The starting design is a nanobody modelled against a bacterial class IV aminotransferase, which it meets mainly through CDR2 and CDR3.

Target sequence: MIAVSPPPPPFADAPRLQLQSYAREAAHLKHVATFGLIHARRAARAAGFDDALFVDSEGRISEGSLWNIGFVKGDDVIWPQAPMLAGVAQALVERGLSDAGMTGRTEPVRVADLALFDGAFLCNSATPACAIAAIGERAFTMAPGLIDRLQRAWASNPVQPL

Starting nanobody: QVQLQESGGGLVQAGGSLRLSCTVSGRTGLGDMLGWFRQAAGKGREFVAAMLWGFGLTYHTDSVKGRFTISKDSAKNTMYLQMNSLKPEDTAVYYCAHLKDYRESDDPSDWSNWGQGTQVTVSS

Residues are numbered sequentially along each chain, not by an antibody scheme. In CDR2, binder F55 lies against target L19, V111, L114, I135 and R138, while binder L52, L57 and Y59 touch target V111, Q20 and R24, respectively. Framework K72 forms a salt bridge with target E137. In CDR3, D101 meets target A112, Y102 rests on target V55, G59 and V111, R103 touches target E58, and E104 hydrogen-bonds to target S21 and S57.

All structures and outcomes here come from computation, not from experiment. Each round starts from the reference, the best design so far, and is compared with it.

Round 1. Binder G54 in CDR2 only grazes target E137 and R138. What does G54S do?

Prediction: Computed binding goes up, and G54S enters the reference. The serine makes no lasting contact, but binder L30 now reaches target L114 and A115. The salt bridge to target E137 is lost, as are the contacts of binder F55 with target R138 and binder Y102 with target V111. Replacing a flexible glycine may shift how the loops settle.

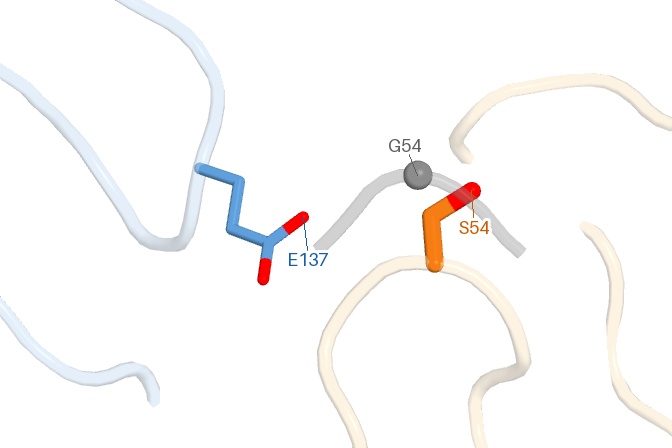
G54S beside target E137, with the old residue in gray, the new one in orange and the target in blue. Only one of the repeated predictions is pictured each time, with dashes for its possible hydrogen bonds; the text follows the consensus of the predictions, so the two can differ.

Round 2. Binder F55 touches target L19, V111, L114 and I135, and binder E104 hydrogen-bonds to target S21 and S57. How does F55L/E104G fare?

Prediction: It ranks far worse, and the nanobody cannot be placed reliably. Leucine may fit the hydrophobic patch poorly, or glycine may loosen CDR3, but the two effects cannot be separated.

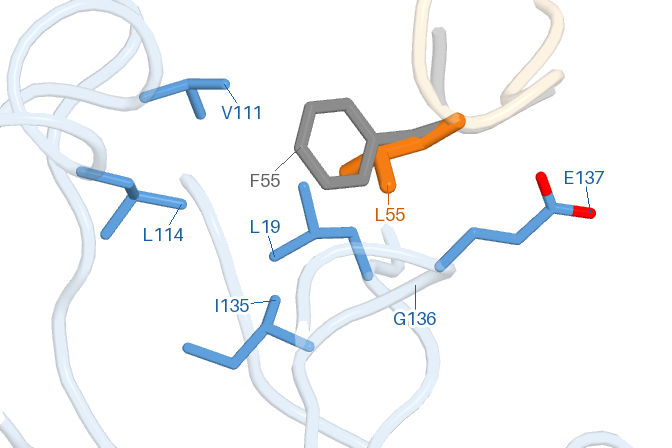
F55L laid onto the earlier pose, near target L19, V111, L114 and I135.

Round 3. What happens with F55M alone, at the same patch of target L19, V111, L114 and I135?

Prediction: The swap is predicted to be tolerated, ranking about level, and the reference stays. Methionine trades target L114 for G136 and keeps the rest. Target E137 gains a backbone hydrogen bond with binder S54 and regains its salt bridge with binder K72. A flexible, nonpolar chain can apparently stand in for the ring.

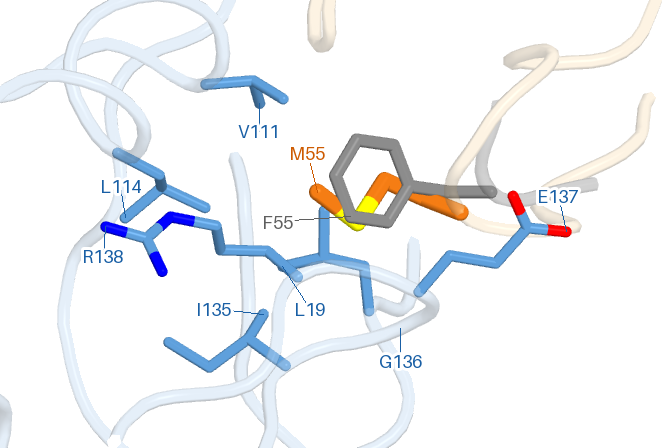
F55M among target L19, V111, L114, I135, G136 and E137.

Round 4. Binder W53 in CDR2 has no stable contact with the target. Does W53L matter?

Prediction: Predicted affinity falls, and the pose becomes uncertain. Direct contacts do not explain this, though the tryptophan might influence loop shape in this particular sequence.

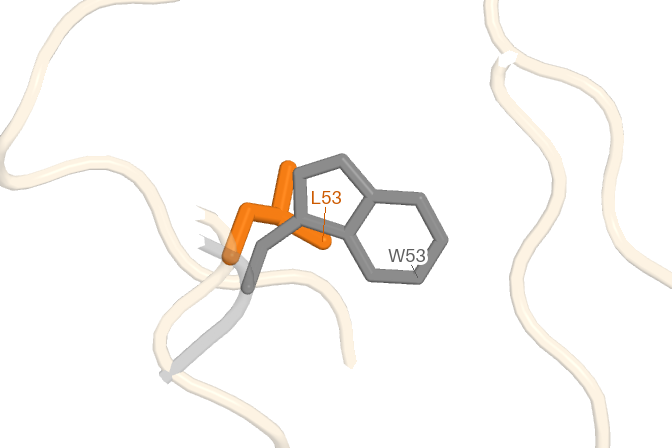
W53L, with no target residue near enough to show.

Round 5. Binder L30 in CDR1 rests on target L114 and A115, and binder F55 on target L19, V111, L114 and I135. What follows from L30F/F55W?

Prediction: Computed binding goes down sharply, with no dependable pose. Both swaps add bulk around target L114, so crowding is plausible, but neither can be blamed individually.

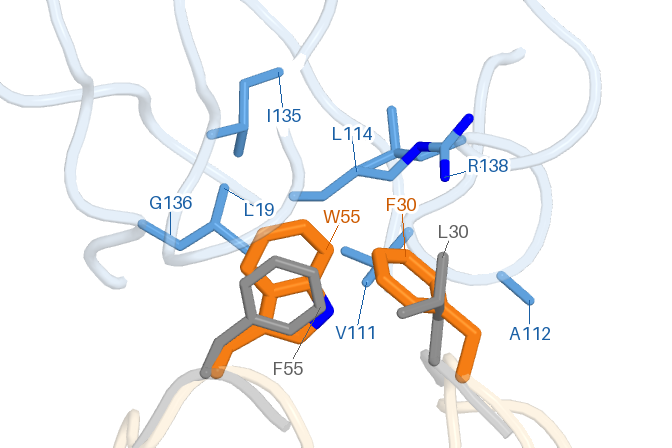
L30F/F55W overlaid on the earlier pose, with target L19, V111, L114 and I135.

Round 6. Binder E104 hydrogen-bonds to target S21 and lies against target S57, bonding backbone to backbone. How does E104H compare?

Prediction: This swap is expected to reduce affinity. Histidine preserves the contacts with target S57 but loses the bond to S21. Glutamate's flexible, negatively charged side chain may suit this polar spot better than a ring.

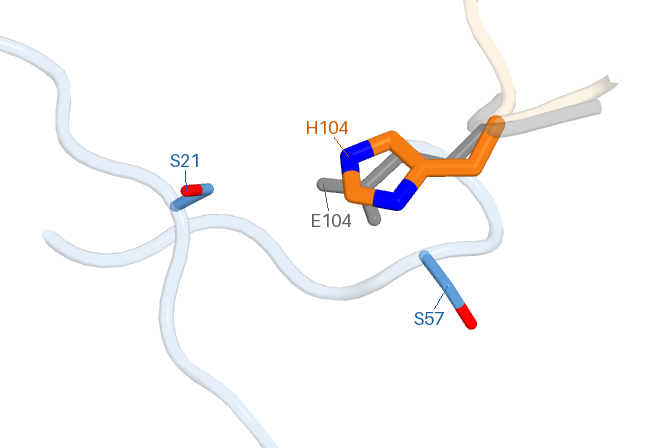
E104H next to target S21 and S57.

Round 7. Binder F55 covers the hydrophobic patch, Y102 touches target V55 and G59, and R103 touches target E58. What comes of F55Y/Y102N/R103P?

Prediction: The combination is predicted to be very damaging, and its placement is unreliable. A hydroxyl in a nonpolar patch, a lost aromatic ring and a backbone constrained by proline are all possible causes.

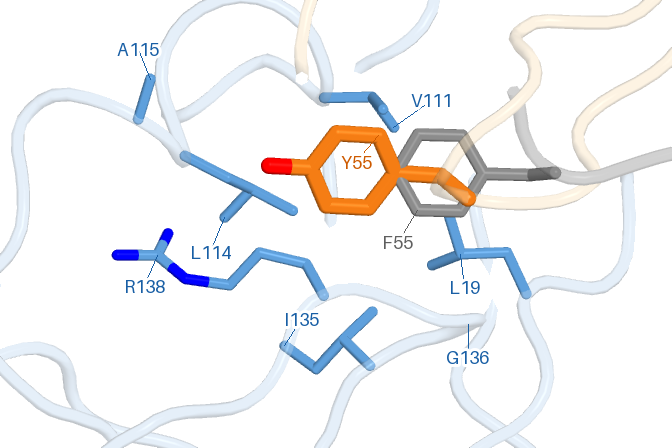
F55Y with target L19, V111, L114 and I135.

Round 8. In the reference, neither binder M33 in CDR1 nor Y59 in CDR2 holds a steady contact with the target. What is the effect of M33T/Y59R?

Prediction: Predicted affinity rises greatly, and both swaps join the reference. Neither new residue settles against the target, and binder E104 loses its hydrogen bond to target S21, so that bond appears dispensable here. The contacts do not account for the gain, and either swap or both could be responsible.

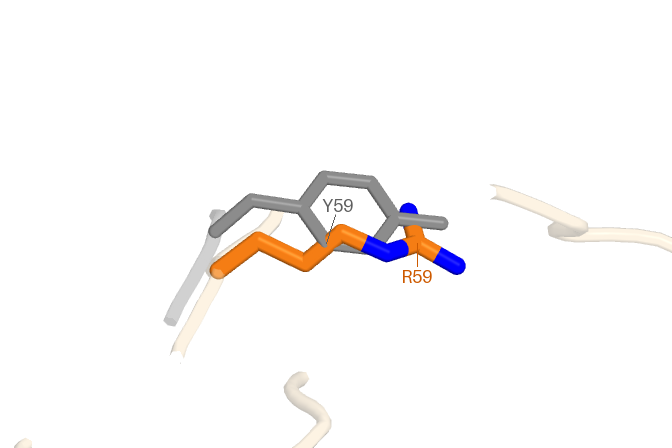
Y59R, with no target residue close enough to draw.

Round 9. Binder T33 has no regular target partner, while binder Y102 lies on target V55 and G59. Where does T33E/Y102F rank?

Prediction: It ranks far worse. Binder E33 makes no steady contact, F102 keeps target G59 but loses V55, and binder R103 leaves target E58. The tyrosine hydroxyl may help seat CDR3, although the new charge at binder position 33 could also contribute.

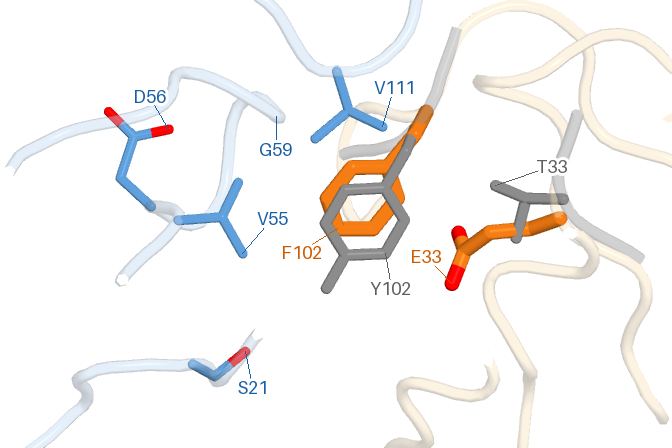
T33E/Y102F with target S21, V55, G59 and V111.

Round 10. Binder L30 now touches target L114, A115 and R138, binder L57 meets target Q20, and binder R103 meets target E58. What does L30F/L57Y/R103Y do?

Prediction: Computed binding goes down steeply, and no clear pose emerges. The aromatic rings may not fit where the leucines sit, and losing a positive charge beside target E58 could add to the cost.

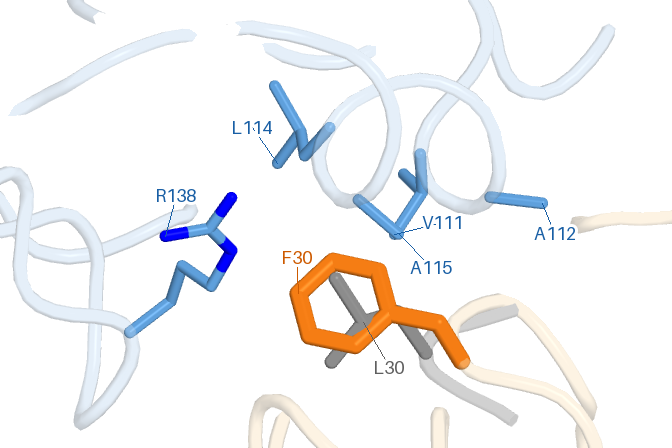
L30F placed on the earlier pose, near target L114, A115 and R138.

Round 11. Binder Y102 contacts target V55 and G59, and binder R103 contacts target E58. How does the design respond to Y102F/R103K?

Prediction: There is a large fall in predicted affinity. Binder F102 again loses target V55, the lysine only brushes target S57 and E58, and binder F55 loses a contact it has with target G136 in this reference. The echo of round 9 suggests that the hydroxyl matters, though neither round isolates Y102F.

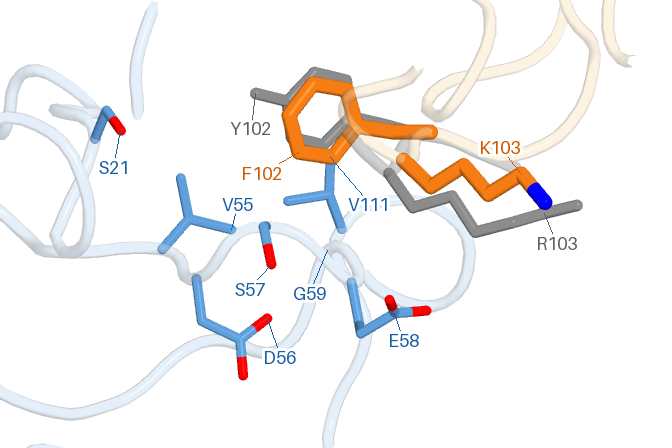
Y102F/R103K beside target V55, S57, E58 and G59.

Round 12. Binder L57 sits against target Q20, and binder Y102 against target V55 and G59. What about L57F/Y102W?

Prediction: The pair is expected to reduce affinity greatly, and the model finds no trustworthy placement. Both side chains grow, so one or both sites may lack room.

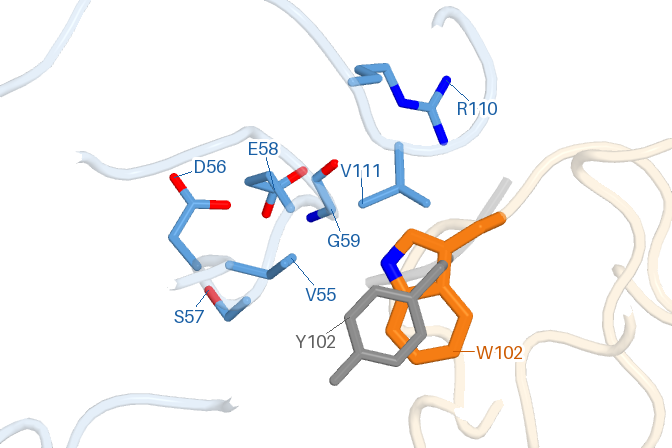
Y102W near target V55, G59, R110 and V111.

Round 13. Binder L30 lies on target L114, A115 and R138, and binder Y102 on target V55 and G59. How does L30F/Y102D turn out?

Prediction: It ranks far worse, leaving the pose unresolved. Aspartate removes the ring and could bring negative charge near target D56 and E58. L30F may also contribute, but it has appeared only alongside other swaps.

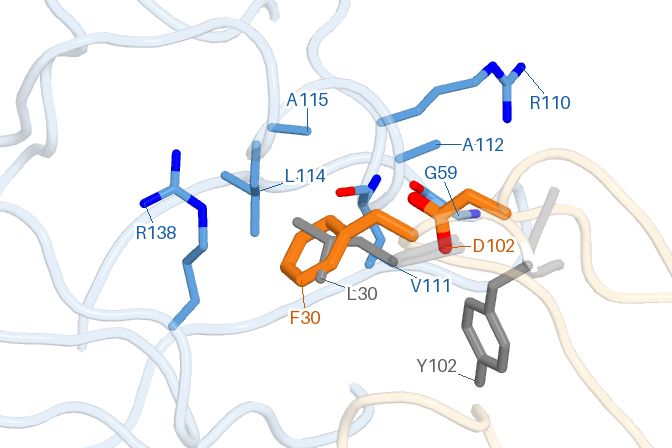
L30F/Y102D superimposed on the earlier pose, with target G59, L114, A115 and R138.

Round 14. Binder W53 still lacks a stable target contact. What does W53L do now that the reference carries M33T/Y59R?

Prediction: Computed binding is about unchanged, and the reference stays. Leucine makes no steady contact either, while binder K72 regains its salt bridge with target E137. The contrast with round 4 suggests that a swap's cost depends on the surrounding sequence.

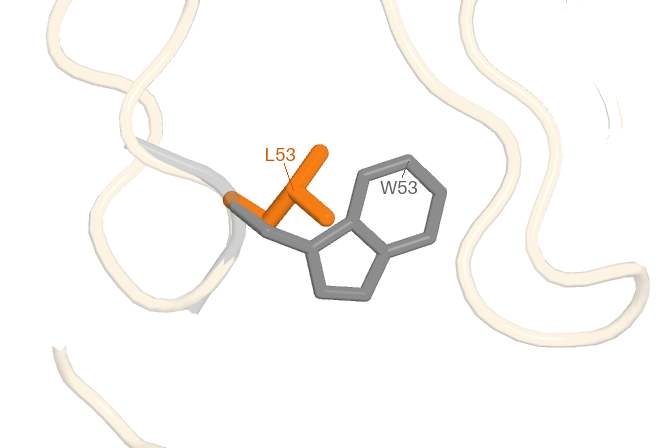
W53L, with no target residue within drawing range.

Round 15. Binder D32 in CDR1 and W53 have no steady target partners, while binder F55 touches target L19, V111, L114, I135 and G136. What results from D32S/W53L/F55M?

Prediction: The set is predicted to be advantageous and becomes the reference. Binder S32 has no lasting contact, L53 skims target E137, and M55 keeps target L19, V111 and I135. Target E137 gains a backbone hydrogen bond with binder S54 and a salt bridge with binder K72, and binder D101 now rests against target R110. W53L and F55M each ranked no better alone, so the gain may come from D32S or from the combination.

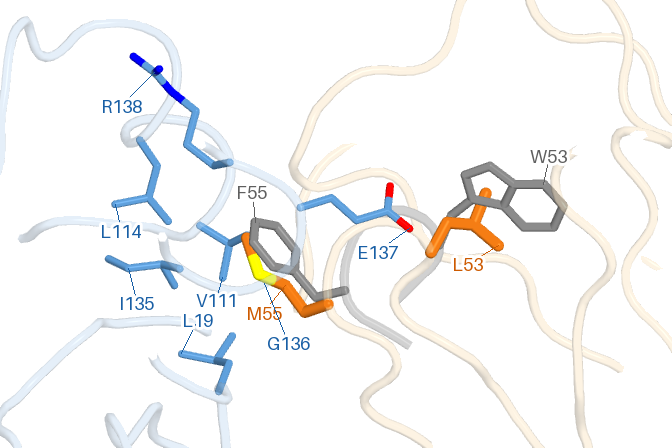
W53L/F55M with target L19, V111, I135 and E137.

The best design overall carries D32S/M33T/W53L/G54S/F55M/Y59R. It ranks far better than the start, and its interface is predicted with confidence.

Final nanobody: QVQLQESGGGLVQAGGSLRLSCTVSGRTGLGSTLGWFRQAAGKGREFVAAMLLSMGLTRHTDSVKGRFTISKDSAKNTMYLQMNSLKPEDTAVYYCAHLKDYRESDDPSDWSNWGQGTQVTVSS

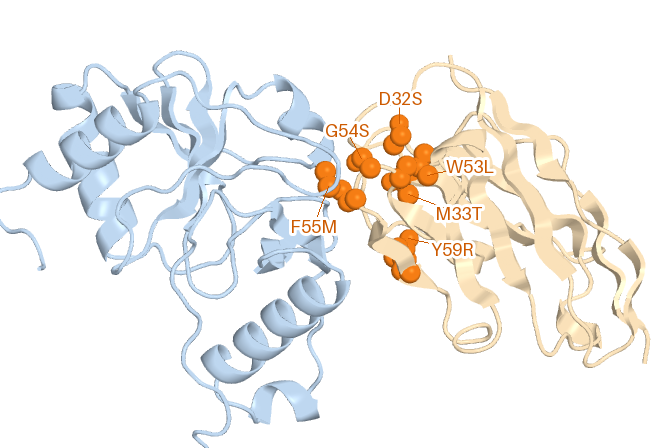
The whole final complex, with the target in pale blue, the binder in pale orange and side chains that differ from the start as orange spheres.

For this target, the predictions favor moderately sized nonpolar side chains over the hydrophobic patch. That means methionine or phenylalanine at binder position 55 against target L19, V111 and I135, with leucines at binder positions 30 and 57 and at the untested position 52. Beside the patch, the best design holds target E137 through binder K72 and the backbone of binder S54.

In CDR3, they favor keeping Y102 on target V55 and G59, R103 beside target E58, and E104 along target S57. Binder D101, never varied, forms a salt bridge with target R110 and a hydrogen bond to the backbone of target A112. Binder T33 and R59 are worth keeping as a pair despite having no steady target contact.

The predictions disfavor histidine at binder position 104, along with combinations that put larger aromatic rings at binder positions 30, 55 or 57 or that replace Y102 or R103, even with close chemical relatives.